The target is an ESAT-6-like protein from Mycobacteriaceae.

Target sequence: MSGELRVDPAVLAGTCSSLSAAAEHLLKQLQTLDSQVEGMLASWRGQSGGTYKEAYVMWSAGADEVEKGLAIMADLLGHAGQEFAAQDDAARAQLGGPHG

Starting minibinder sequence: MSKESEEKKREKKEEKFLAHQLSIQKKEFAEIKKKIIEVLAKLAGSKSPKAIELVAELTPMAEKMDEMIEAMEKAIEKLE

Folding the sequences together gives this model.
Amino acid sequence: MSGELRVDPAVLAGTCSSLSAAAEHLLKQLQTLDSQVEGMLASWRGQSGGTYKEAYVMWSAGADEVEKGLAIMADLLGHAGQEFAAQDDAARAQLGGPHG
Amino acid sequence: MSKESEEKKREKKEEKFLAHQLSIQKKEFAEIKKKIIEVLAKLAGSKSPKAIELVAELTPMAEKMDEMIEAMEKAIEKLE
Repeated sequence: MSGELRVDPAVLAGTCSSLSAAAEHLLKQLQTLDSQVEGMLASWRGQSGGTYKEAYVMWSAGADEVEKGLAIMADLLGHAGQEFAAQDDAARAQLGGPHG
Repeated sequence: MSKESEEKKREKKEEKFLAHQLSIQKKEFAEIKKKIIEVLAKLAGSKSPKAIELVAELTPMAEKMDEMIEAMEKAIEKLE
């Protein structure tokens, strides 16, 4: 039985990479939507529909917090995946047999 | 067609666009949460310092995904 991880480190590294990529994708989608909404607000005329601006403000405040968290998470997962793979390589080299 | 009527039509189209985009993004947040839970499950029981660090960072992020999903649902409701 593996002593420290219950899952193959390569599988874990791949899952972390998949999540990191998904986080980067969502981050770009949020930035794109923010730019599109800014464009709509810049062309807004004569009607400050409280519902429209209120919905945007609620979304934008939450999106800003999530963008920061997604960037941190993507970076952390990328590094962690590489470290898990490196630990697995080192452990295999070390466990090649009893060493006196 | 009056200028007021033209602005009302544009506003309605912009509201539909935003509601549609929020609906798409809500699904993406749900997918992120699902992937976070998958990683957390793979780390369960690990004593590795890196695994502990990941659990500490990912757990509040999963909660944040739920908060955003709720916020987007409320925003969509206000646009409809």

All structures and binding outcomes here are computed predictions that await experimental testing.

## Step 1: E15D + L18F

Does the E15D + L18F binder hold the target more tightly than the starting design does?

Prediction: No, less tightly. In the binder's first helix, the larger F18 gains target Y56 and W59 but loses Y52, which the shorter D15 now only grazes. Loosening around Y52 may explain the result, though the two changes are not separated here.

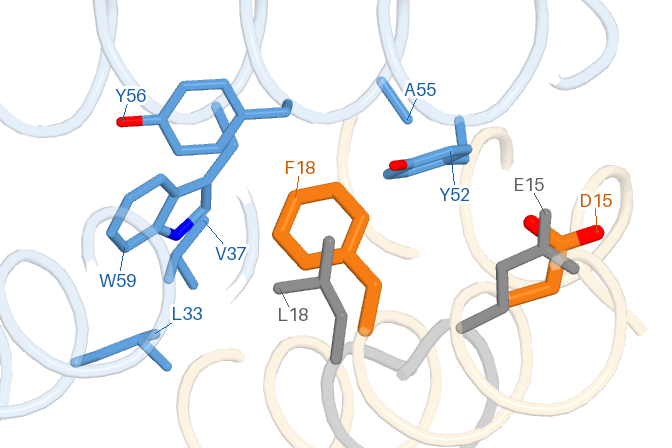
L18F and E15D beside target Y52, Y56 and W59, with old side chains gray, new ones orange and target residues blue. Each close-up shows one of several predicted models, with close polar atoms joined by dashes; some don't hold up in repeat predictions, and the text doesn't count them.

## Step 2: R10K + M68Q

Is it fair to expect R10K + M68Q to outperform the starting design?

Prediction: Yes, and it becomes the running best. In the second helix, Q68 keeps methionine's contacts with target G62 and V66, and its amide adds a hydrogen bond to the W59 backbone. That bond plausibly helps, since binder position 10 only skims the target either way, but neither change is tested alone.

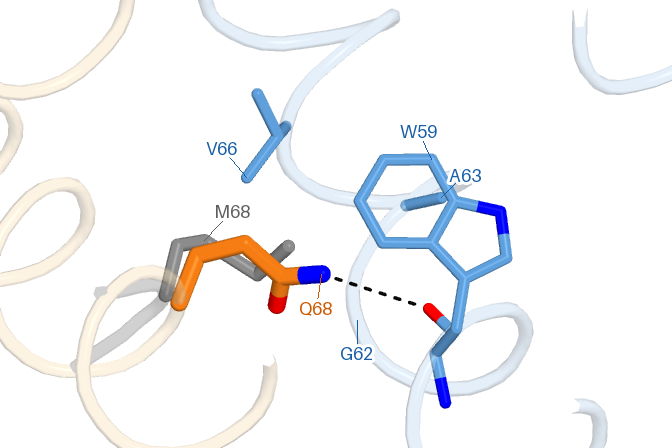
M68Q beside target W59, G62, A63 and V66.

## Step 3: L18F

Is L18F alone likely to make the running best stickier toward the target?

Prediction: Yes, likely stickier, and the change is kept. Leucine rests only on target Y52, whereas phenylalanine also reaches L33, V37, A55, Y56 and W59, apparently filling a hydrophobic hollow. This casts suspicion on E15D in step 1, although the surrounding binder differs too.

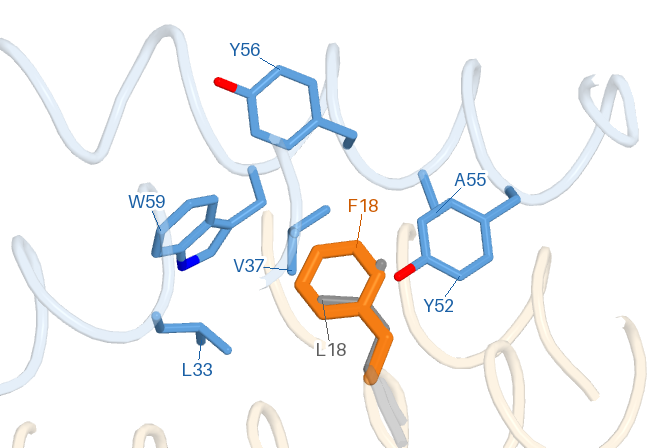
L18F among target L33, V37, Y52, A55, Y56 and W59.

## Step 4: F29Q + S46H + M61K

How does F29Q + S46H + M61K fare against the running best?

Prediction: It fares far worse. In the first helix, Q29 keeps target L26 but loses L30 and V66. In the second, K61 trades target L70 for I72, bringing a charge to a nonpolar surface. Loop residue H46 gains target V7. The two polar replacements of hydrophobic side chains are the likeliest causes.

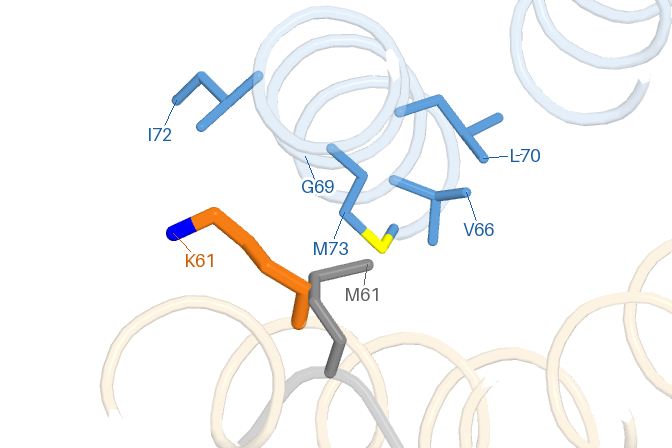
M61K near target G69, L70, I72 and M73.

## Step 5: L22Y + L79V

Would L22Y + L79V disrupt binding?

Prediction: Yes, modelled binding is severely disrupted. The bulkier Y22 still meets target W59, while the shorter V79, at the end of the second helix, keeps target Y52 but loses A55. Binder F18 also loses target L33, A55 and W59, suggesting that the pair unsettles the neighboring ring's fit.

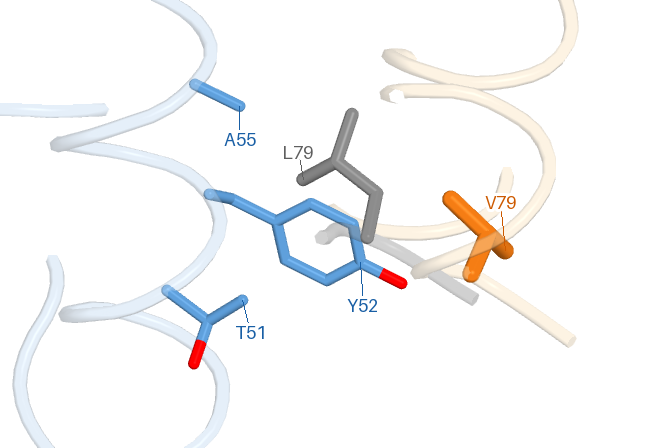
L79V beside target T51, Y52 and A55.

## Step 6: F18L + E57Q

Does F18L + E57Q bind more tightly than the running best?

Prediction: No, less tightly. L18 touches only target M40, giving up phenylalanine's broad patch. In the second helix, Q57 lies against target L76 just as glutamate does. Together with step 3, this points to the missing ring.

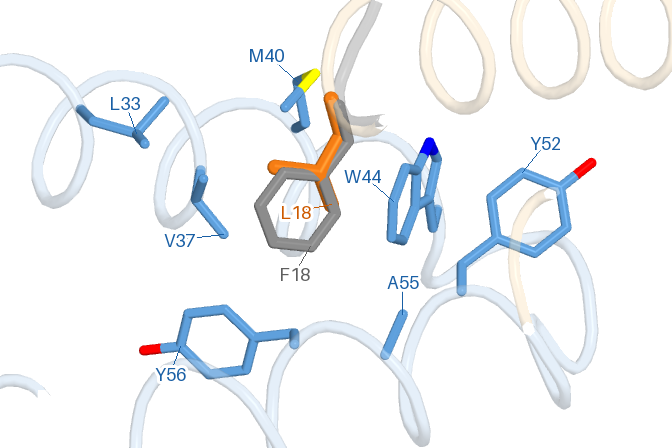
F18L among target L33, V37, M40, Y52 and Y56.

## Step 7: K42L + K78I

Can K42L + K78I be expected to outperform the running best?

Prediction: No, performance is on par, and neither change is kept. L42, late in the first helix, retains target L12 and T15 but loses V11. I78, late in the second, swaps a salt bridge with target E54 for packing on T51, E54 and A55, possibly an even trade.

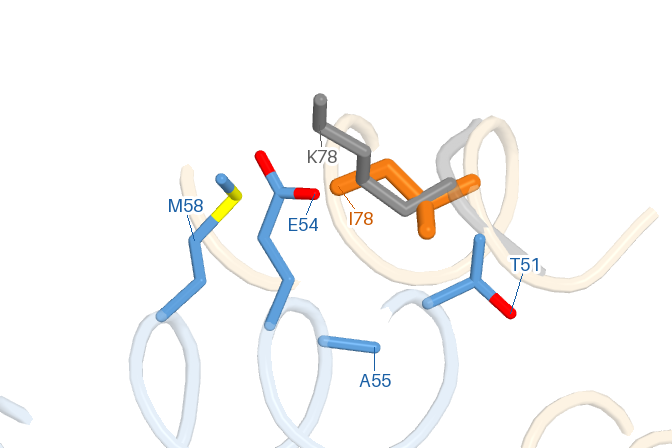
K78I beside target T51, E54, A55 and M58.

## Step 8: F18Y + K74I

Is F18Y + K74I likely to make the binder stickier?

Prediction: No, likely far less sticky. Y18 keeps target V37 and Y56 and gains M40, but loses L33, Y52, A55 and W59. Binder Q25 also loses its hydrogen bond to target W59. Position 74 has little contact either way, so a plausible cause is that tyrosine's hydroxyl fits the hollow poorly.

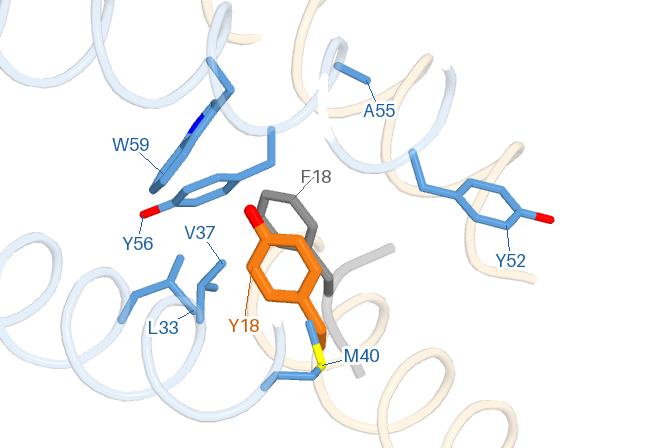
F18Y among target V37, M40, Y52, Y56 and W59.

## Step 9: E7V + F18I

How does E7V + F18I compare with the running best?

Prediction: It fares much worse. Position 7, early in the first helix, has no lasting target contact before or after. I18 meets target V37, M40 and Y52 but misses L33, A55, Y56 and W59, and binder Q25 again loses target W59. A short, branched side chain probably cannot replace the flat ring.

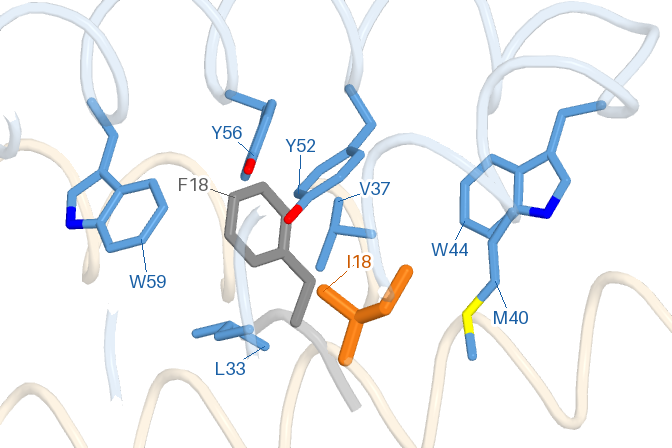
F18I among target V37, M40, Y52, Y56 and W59.

## Step 10: E38G

Would E38G disrupt binding?

Prediction: No, modelled binding looks undisturbed, and the running best stays. Neither side chain at this first-helix position engages the target steadily. Glycine can destabilize a helix, but no clear cost appears here.

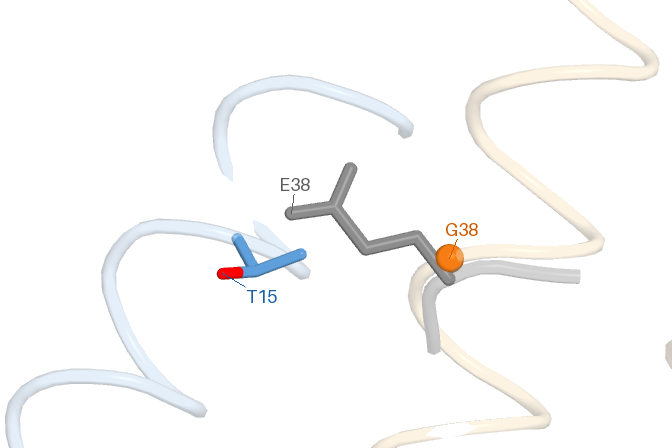
E38G with target T15.

## Step 11: K42L

Does K42L alone give tighter binding than the running best?

Prediction: No, it is about as tight, so K42 stays. Leucine again keeps target L12 and T15 and loses V11. Lysine's charge seems dispensable here, and the result suggests that K78I is also roughly neutral in step 7.

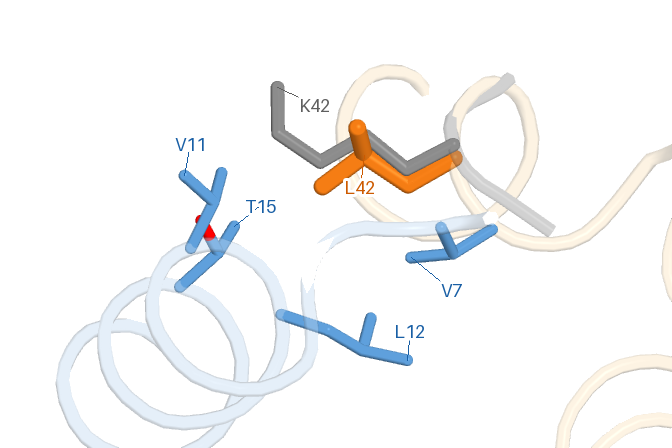
K42L beside target V7, V11, L12 and T15.

## Step 12: E14A + F17W + V39L

Should we expect E14A + F17W + V39L to outperform the running best?

Prediction: Yes, and all three first-helix changes carry forward. A14 gives up target M40 and a hydrogen bond to W44, but packs against W44 and Y52. The larger W17 keeps target Q36 and trades M40 for L33 and V37. L39 moves from target L19 to T15 and C16. Better nonpolar fit may outweigh the lost contacts, though no single change can take the credit.

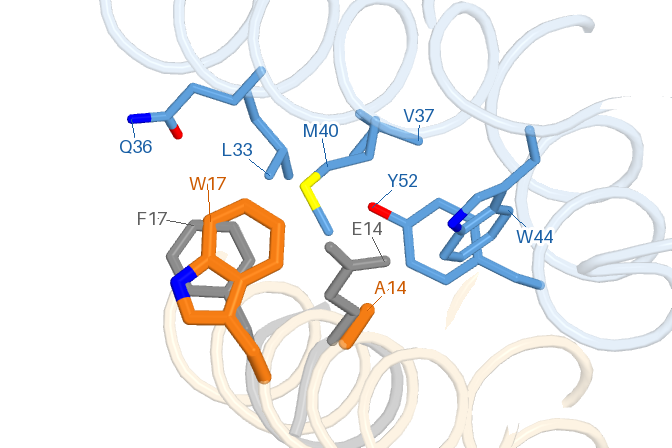
F17W and E14A beside target L33, Q36, V37, M40, W44 and Y52.

## Step 13: Q21K + K35E + Q68E

Is Q21K + K35E + Q68E likely to make the binder stickier?

Prediction: No, likely unchanged, and the changes are dropped. K21 still touches target L33, and E35 still touches target L19. E68 keeps a hydrogen bond to the target backbone at A63, but now packs against W59 instead of bonding to it. Largely preserved packing may explain why the altered charges are tolerated.

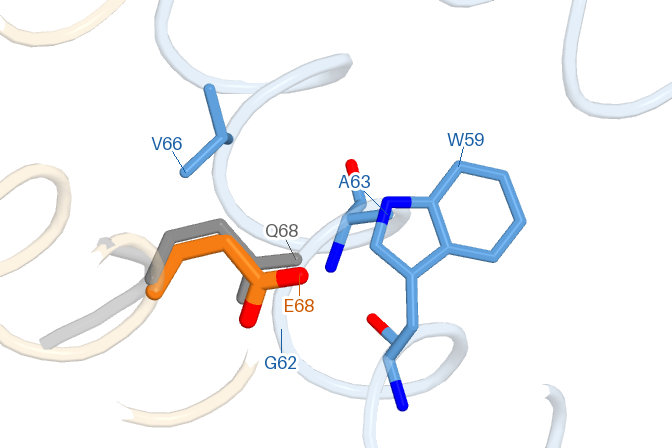
Q68E beside target W59, G62, A63 and V66.

## Step 14: K50I

How does K50I fare against the running best?

Prediction: About equally, so K50 stays. At the start of the second helix, isoleucine keeps target A80 and F84 but cannot form lysine's salt bridge with E83. That bridge appears inessential, though contacts also shift elsewhere.

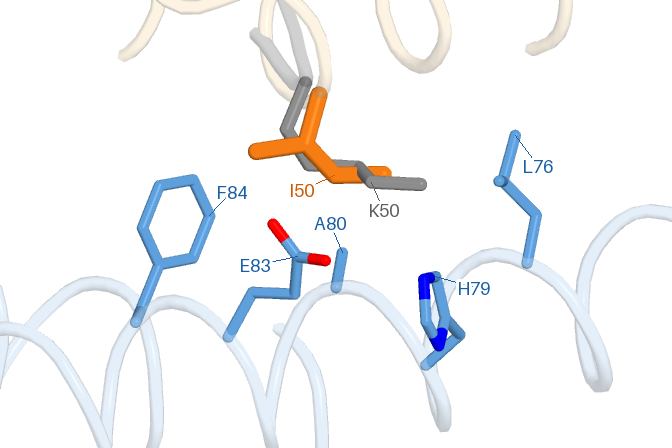
K50I beside target A80, E83 and F84.

## Step 15: S48R + M65L

Would S48R + M65L disrupt binding?

Prediction: No, computed binding looks much the same, and the pair is not kept. In the loop, R48 replaces a backbone hydrogen bond to target E4 with a salt bridge and adds a hydrogen bond to Q87. In the second helix, L65 settles against target V66. The new polar contacts may add little because water competes for them.

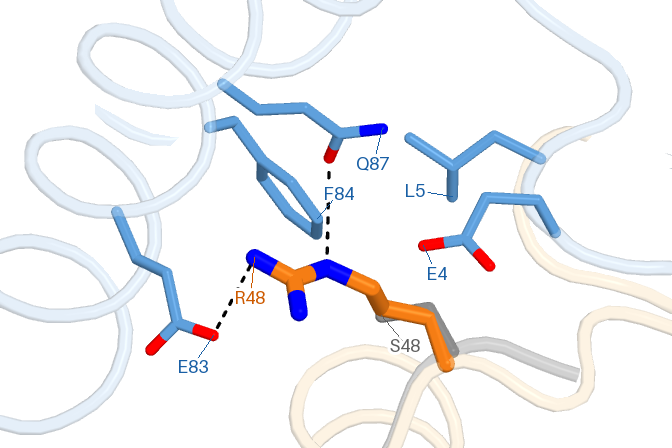
S48R near target E4, L5 and Q87.

## Step 16: I32V

Does the I32V variant bind more tightly than the running best?

Prediction: No, about as tightly, so I32 stays. The smaller valine, in the first helix, keeps target A22 and L26 but loses L19. Binder K35 regains a hydrogen bond to target S18, which may compensate.

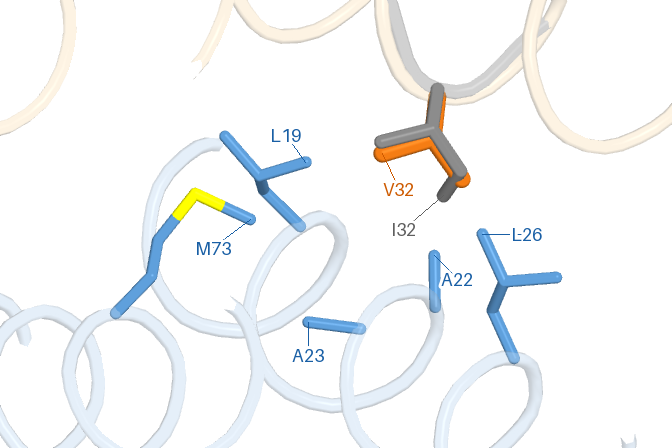
I32V beside target L19, A22 and L26.

## What the predictions favor

The overall best is the step 12 design, carrying R10K + E14A + F17W + L18F + V39L + M68Q. It is predicted to bind far better than the start, with a confidently modelled interface.

Final sequence: MSKESEEKKKEKKAEKWFAHQLSIQKKEFAEIKKKIIELLAKLAGSKSPKAIELVAELTPMAEKMDEQIEAMEKAIEKLE

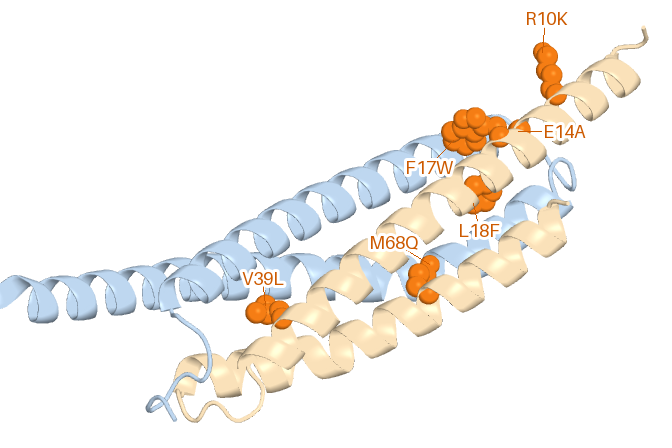
The final complex, with the target pale blue, the binder pale orange and side chains that differ from the start as orange spheres.

The predictions favor two helices presenting a long, mostly hydrophobic face. The clearest preference is phenylalanine at binder position 18, among target L33, V37, Y52, A55 and Y56. It helps when introduced alone, and variants replacing it with leucine, isoleucine or tyrosine all fare worse, although each carries a second change.

A small A14, an aromatic W17 and a nonpolar L39 are favored as a group in the binder. So is Q68, introduced with K10, whose amide bonds to the target backbone. Binder Q25 supplies another hydrogen bond, to target W59.

The combined changes argue against polar or charged replacements for binder F29 and M61, which cover the target's hydrophobic stretch from L26 and L30 to L70 and M73, and against resizing binder L22 and L79 together. The changes tried at binder positions 21, 32, 35, 38, 42, 48, 50, 65 and 78 make little predicted difference, so preserving the hydrophobic fit appears to matter more than adding salt bridges.